Engineer: The target is an HMA domain-containing protein from Eubacteriales, with this sequence: MKAVLKVRGISNISDVNKIRRAIAENEGVVACEISRQKEEISIVYDNHSVSLDSIAISIEDLGYTVI

The starting design is an 84-residue minibinder: SRKKKLKKLEKIVKKFEKKVKKLLKEYGIKKYKIERGVDEEKVRAFLYLQIEESWFQFQASFKTEGQAEEALEFAEESLKEIAQ

How does it sit on the target?

Analyst: Every structure and outcome here is computed rather than measured. The binder's third strand pairs with a target strand, with backbone hydrogen bonds from Q57, Q59 and S61 to target I34, C32 and V30. Its second helix lies across the target's sheet, where binder F74 covers target A31, C32, E33, S42 and V44. On that helix, E77 and E81 form salt bridges with target K2 and K38. Binder Y48, Q57 and Q59 gather around R20 on a target helix.

Engineer: What does E81Y do in the binder's second helix?

Analyst: Predicted binding is essentially unchanged. The glutamate pairs with K38 in a target loop, whereas the neutral tyrosine finds no lasting partner. That salt bridge seems dispensable, perhaps because water competes well for both charges. The starting design remains the baseline.

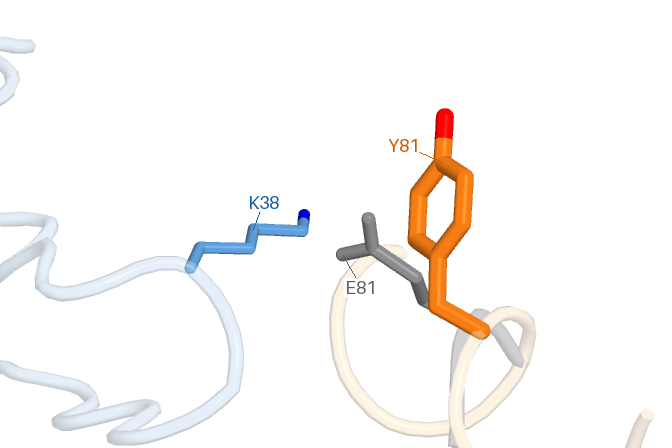
E81Y beside target K38, with the old side chain in gray, the new one in orange and target residues in blue. Throughout, dashed lines are the polar contacts of just the one model drawn; a bond that most other predictions lack is treated as absent in the text.

Engineer: How about R44K/F74Y?

Analyst: The pair is expected to reduce affinity. On the binder's second strand, R44 only grazes the target, while K44 forms a salt bridge with target E27. The tyrosine at 74 hydrogen-bonds to target E33 and S42 but gives up the phenylalanine's contact with A31 and C32. Binder S78 also gains a hydrogen bond to target E33. The new polar contacts may not repay the lost packing, though neither substitution can be blamed alone.

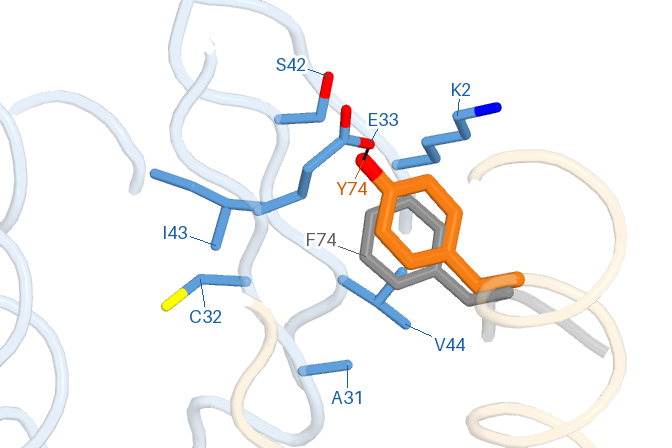
F74Y among target K2, A31, C32, E33, S42 and V44.

Engineer: And S61D/F74Y?

Analyst: This variant scores below the baseline. The binder shifts on the target, and position 61 loses its backbone hydrogen bond to target V30. Of the target residues under the original ring, Y74 keeps only A31 and V44. New salt bridges, from binder K42 to target E27 and binder E53 to target R36, do not make up the difference. F74Y is a suspect, being common to both pairs, but disturbed strand pairing could also account for this result.

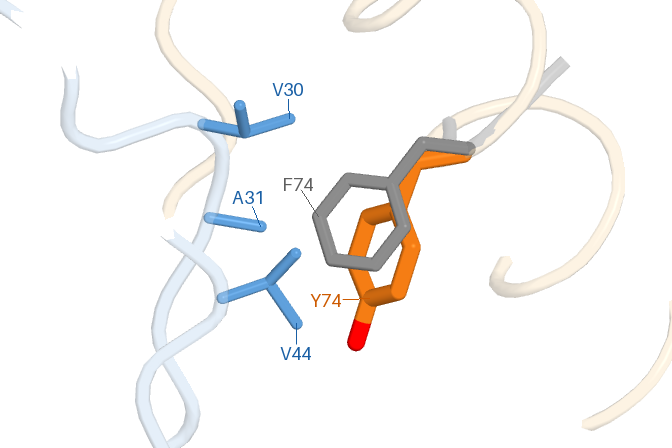
F74Y near target V30, A31 and V44, with the old binder laid onto the new pose.

Engineer: What happens with W55G, at the start of the third strand?

Analyst: It scores about level with the baseline, so it is not carried forward. The tryptophan rests against target S11, N12, I13 and R36, while glycine only brushes I34 and R36. Binder Q57 also stops leaning on target R20. For all its size, the indole ring appears to bring little net benefit.

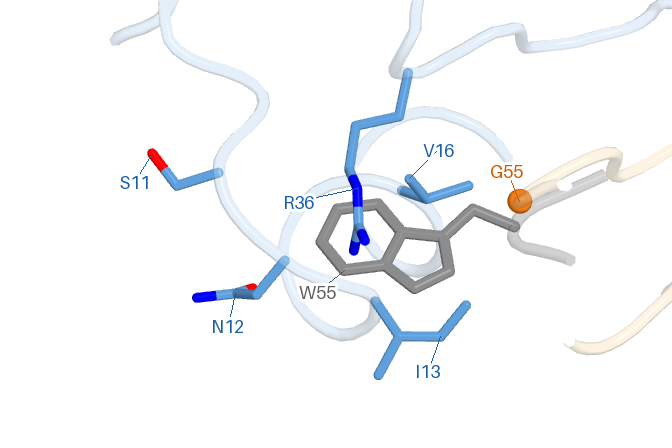
W55G with target S11, N12, I13, V16 and R36.

Engineer: What about W55T/S78H?

Analyst: Again, predicted binding hardly moves, and the baseline stays. Threonine gives up most of the tryptophan's contacts, while the histidine in the second helix lies against target E33, which serine only skims. Binder Q57 also loses its hydrogen bonds to target N17 and R20. Either gains and losses cancel, or these contacts matter little.

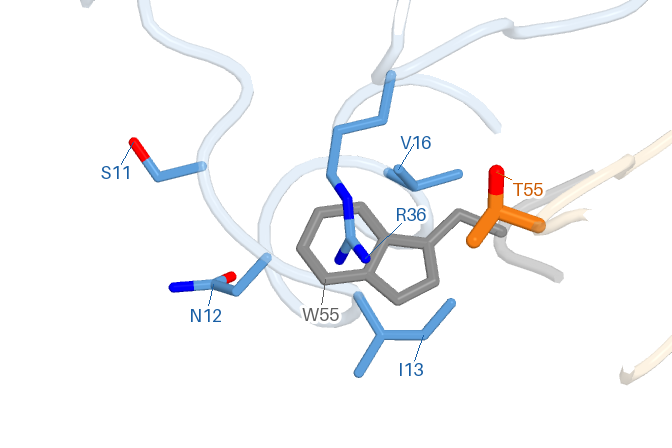
W55T with target S11, N12, I13, V16 and R36.

Engineer: What does Q57A do, further along that strand?

Analyst: It is predicted to boost binding greatly, and it becomes the baseline. The glutamine reaches toward the target helix, touching V16 and R20 and hydrogen-bonding to N17 and R20. Alanine keeps only the backbone bond to target I34, but contacts appear elsewhere. Binder K42 forms a salt bridge with target E25, binder R44 bonds to the backbone of target A24, and binder Q50 meets target I13. A plausible reading is that the long side chain props the surfaces apart, and a methyl group lets them settle together.

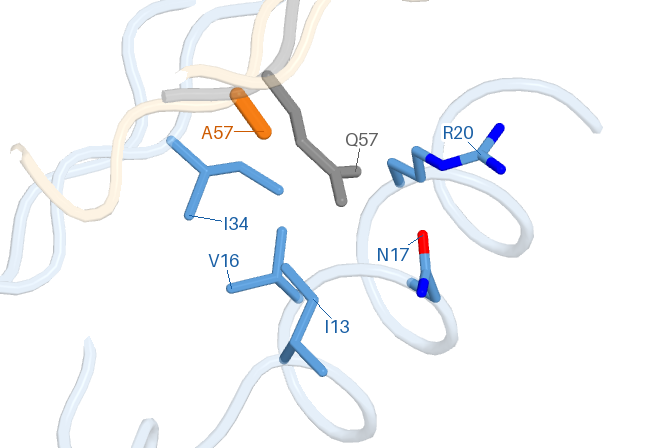
Q57A facing target I13, V16, N17, R20 and I34.

Engineer: With A57 in place, how does Y48K fare?

Analyst: Expected affinity is about the same, so Y48 stays. In this baseline the second-strand tyrosine hydrogen-bonds to target N17 and lies along R20. Lysine instead puts a positive charge near that arginine. New contacts from binder A57 to target R20 and binder Q59 to target A24 may offset the repulsion.

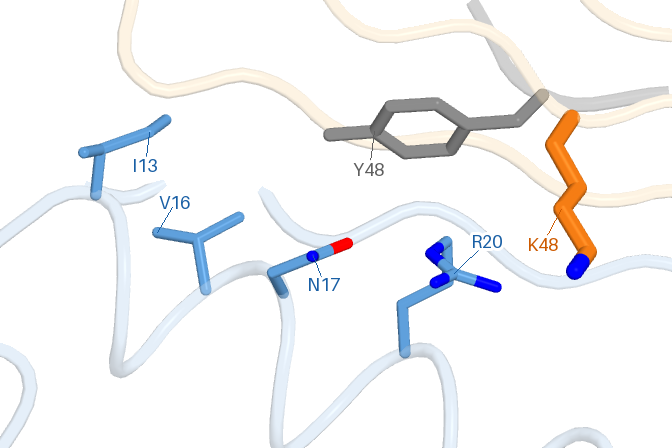
Y48K beside target I13, V16, N17 and R20.

Engineer: And E70P, in the second helix?

Analyst: That substitution is predicted to destabilize the complex. The glutamate rests against target V44, and proline makes no persistent contact. Also lost are the bond from binder R44 to target A24 and a salt bridge from binder K63 to target E27. Proline lacks the amide hydrogen used in helical hydrogen bonds, so a local distortion may spread to other parts of the interface.

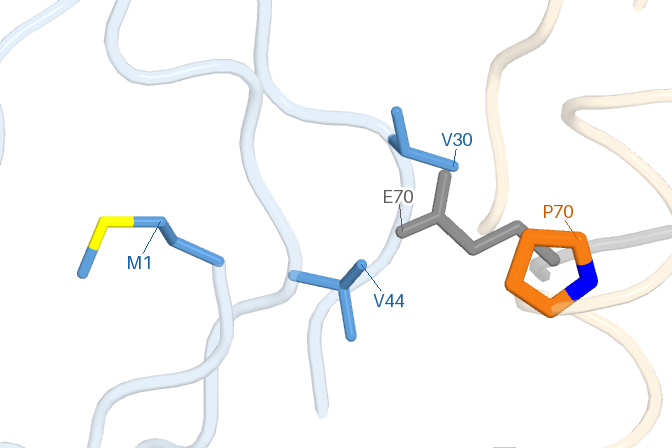
E70P near target M1, V30 and V44.

Engineer: How does A57P compare?

Analyst: Predicted binding is reduced. Proline touches target V16, but the backbone hydrogen bond to target I34 disappears. Some neighbors gain contacts, while binder R44, Q50 and F56 lose theirs with target A24, I13 and E33. Proline's nitrogen cannot donate a hydrogen bond, which suggests that this position needs a backbone able to pair as well as a compact side chain.

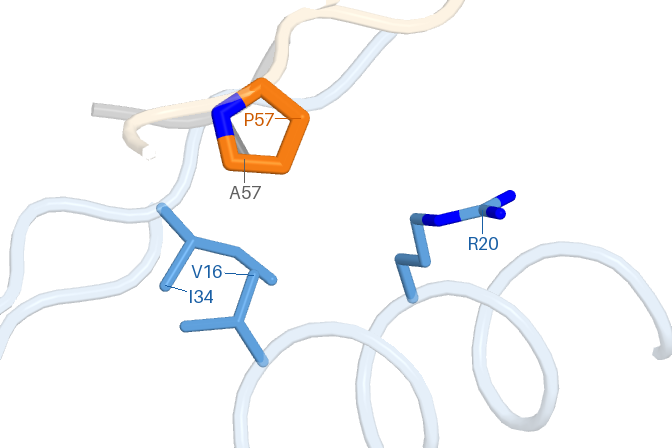
A57P with target V16, R20 and I34.

Engineer: What is the outcome for F74D/E81D?

Analyst: The variant is predicted to diminish binding. D81 preserves the salt bridge to target K38. D74 pairs with target K2 and still touches V44, but it loses most of the ring's coverage and sits near the negative charge of target E33. Binder K42, R44 and K63 lose polar contacts too. Putting a small charged group in place of the ring is the likelier cause, although the two substitutions are not separated.

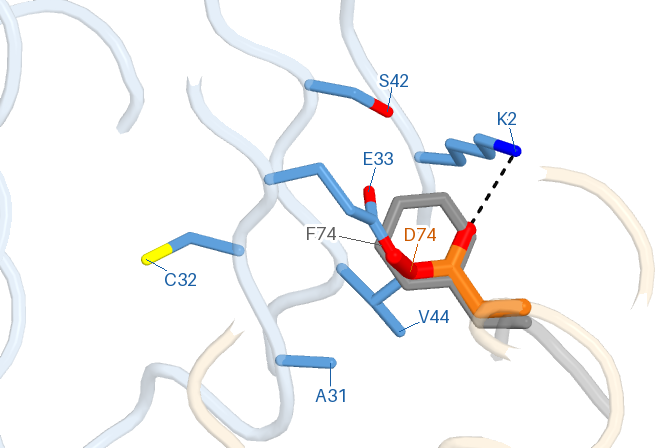
F74D among target K2, A31, C32, E33, S42 and V44.

Engineer: Q59N shortens a third-strand side chain by one methylene. What follows?

Analyst: It scores below the baseline. Asparagine keeps the hydrogen bond to target R20 and the backbone pairing with C32, and even adds packing against C32. The losses lie elsewhere, as binder K42, R44 and Y48 let go of target E25, A24 and R20. Glutamine's reach may allow it to engage the arginine at a spacing that suits those neighbors.

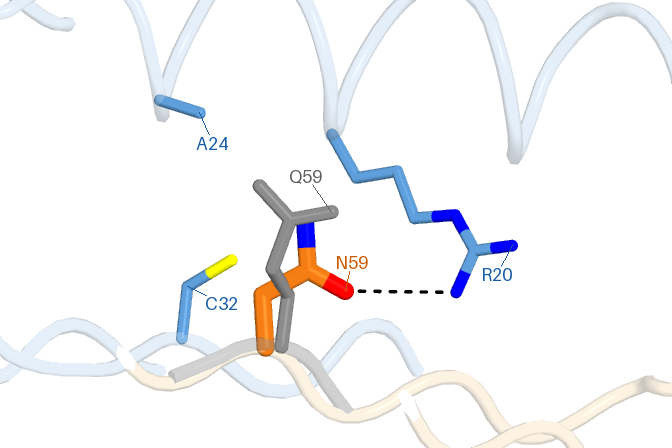
Q59N with target R20, A24 and C32.

Engineer: What about S54A/W55G, where a loop enters the third strand?

Analyst: Together they are expected to enhance affinity, and both join Q57A in the baseline. Serine has no regular target contact, and alanine lightly touches target Q37. Glycine sheds the tryptophan's packing against target S11, N12 and R36 but keeps the backbone hydrogen bond to R36. Its flexibility might ease the turn into the strand. W55G alone makes no clear difference in the starting design, but that design lacks A57, so the gain cannot be assigned to S54A.

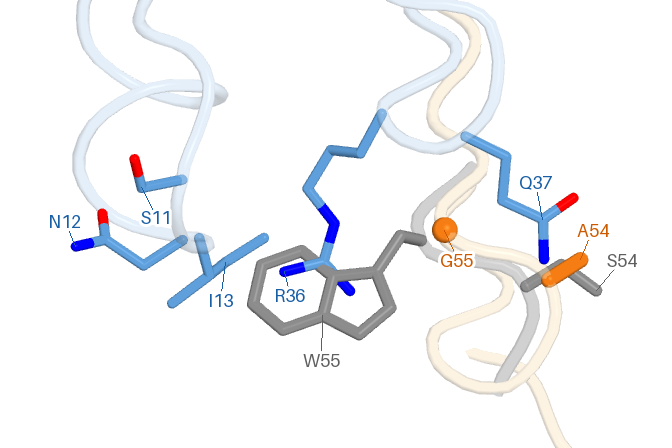
S54A/W55G beside target S11, N12, I13, R36 and Q37.

Engineer: How does A60M do on that baseline?

Analyst: It is expected to reduce affinity. Both residues make only glancing contact with target V30 and A31, so the longer side chain adds no grip there. Binder F58 gains contact with target E33, but binder Q59 loses its bond to the backbone of target R20, and binder F74 and E77 part from target C32 and K2. The extra bulk on the third strand may nudge the binder's sheet and helix out of position.

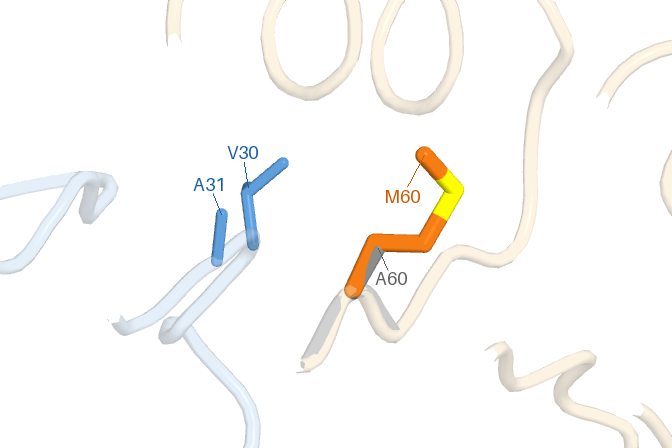
A60M near target V30 and A31.

Engineer: And I82L, near the end of the second helix?

Analyst: Predicted binding is improved, and L82 is carried into the baseline. Neither isoleucine nor leucine is in sustained contact with the target, so the contacts do not explain this. Leucine generally suits helices better than the beta-branched isoleucine, which makes an effect on the binder's own fold possible.

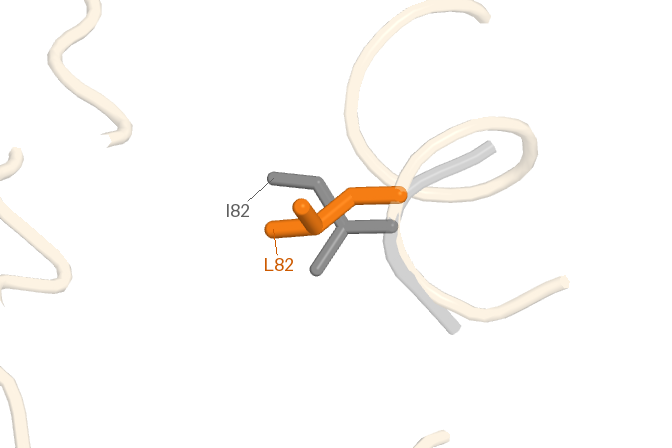
I82L on the binder, with no target residue close enough to be drawn.

Engineer: What does F74H do?

Analyst: It is predicted to destabilize the complex severely. Histidine still meets target A31, S42 and V44 and adds a hydrogen bond to S42, but it loses the phenylalanine's contacts with K2, C32 and E33. Here position 74 changes alone, so the effect belongs to it. The smaller, more polar ring apparently covers this patch poorly, and a hydrogen bond does not compensate.

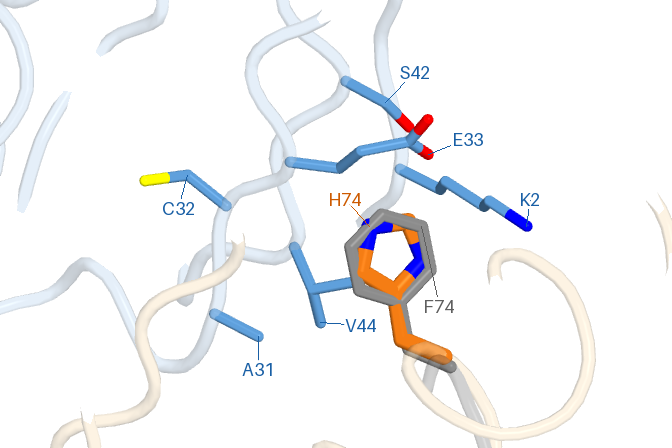
F74H among target K2, A31, C32, E33, S42 and V44.

Engineer: How about E52G, in the loop before the third strand?

Analyst: It scores roughly even with the baseline, which keeps E52. Glycine removes a salt bridge to target R36. Binder Q59 loses some of its hold on target R20, while binder R44 gains a bond to the backbone of target A24. The salt bridge seems to add little, or the rearrangement masks its loss.

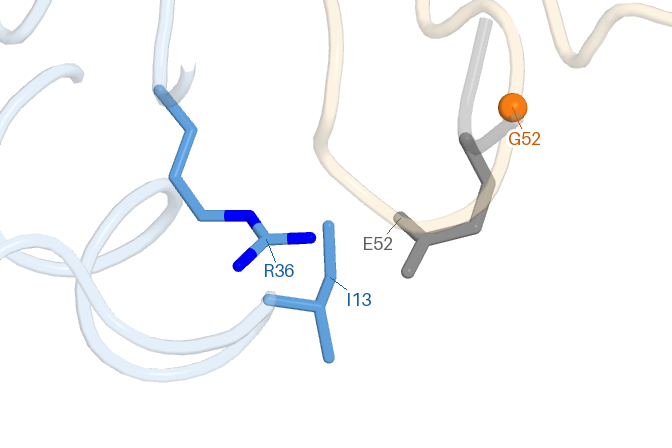
E52G near target I13 and R36.

Engineer: Which design ranks highest overall?

Analyst: The one carrying S54A/W55G/Q57A/I82L, which has a confidently modelled interface and far better predicted binding than the start. Its sequence is: SRKKKLKKLEKIVKKFEKKVKKLLKEYGIKKYKIERGVDEEKVRAFLYLQIEEAGFAFQASFKTEGQAEEALEFAEESLKELAQ

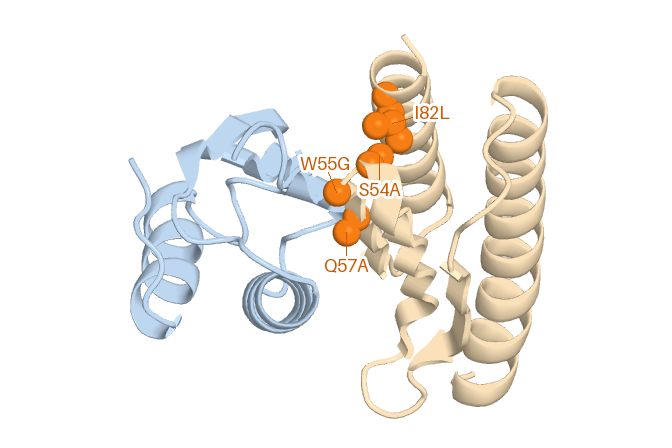
The whole final complex, with the target in pale blue, the binder in pale orange and the side chains that differ from the start as orange spheres.

Engineer: So what does this target want from a binder?

Analyst: The predictions favor a paired strand, with binder positions 55, 57, 59 and 61 making backbone hydrogen bonds to target R36, I34, C32 and V30. Along it they prefer a small alanine at 57 facing the target helix, glutamine over asparagine at 59 beside target R20, and alanine over methionine at 60. The small pair A54 and G55 suits the entrance to the strand.

The other anchor is binder F74, a broad nonpolar ring over the target's sheet around A31, C32 and V44. Histidine there is predicted to be very costly, and the variants containing tyrosine or aspartate also rank lower. Leucine is favored at binder position 82, away from the interface.

The predictions argue against proline at binder positions 57 and 70, and against trading close packing or strand pairing for extra polar contacts. They are more tolerant at binder positions 48, 52 and 81, where a side-chain contact can be given up with little change in expected affinity.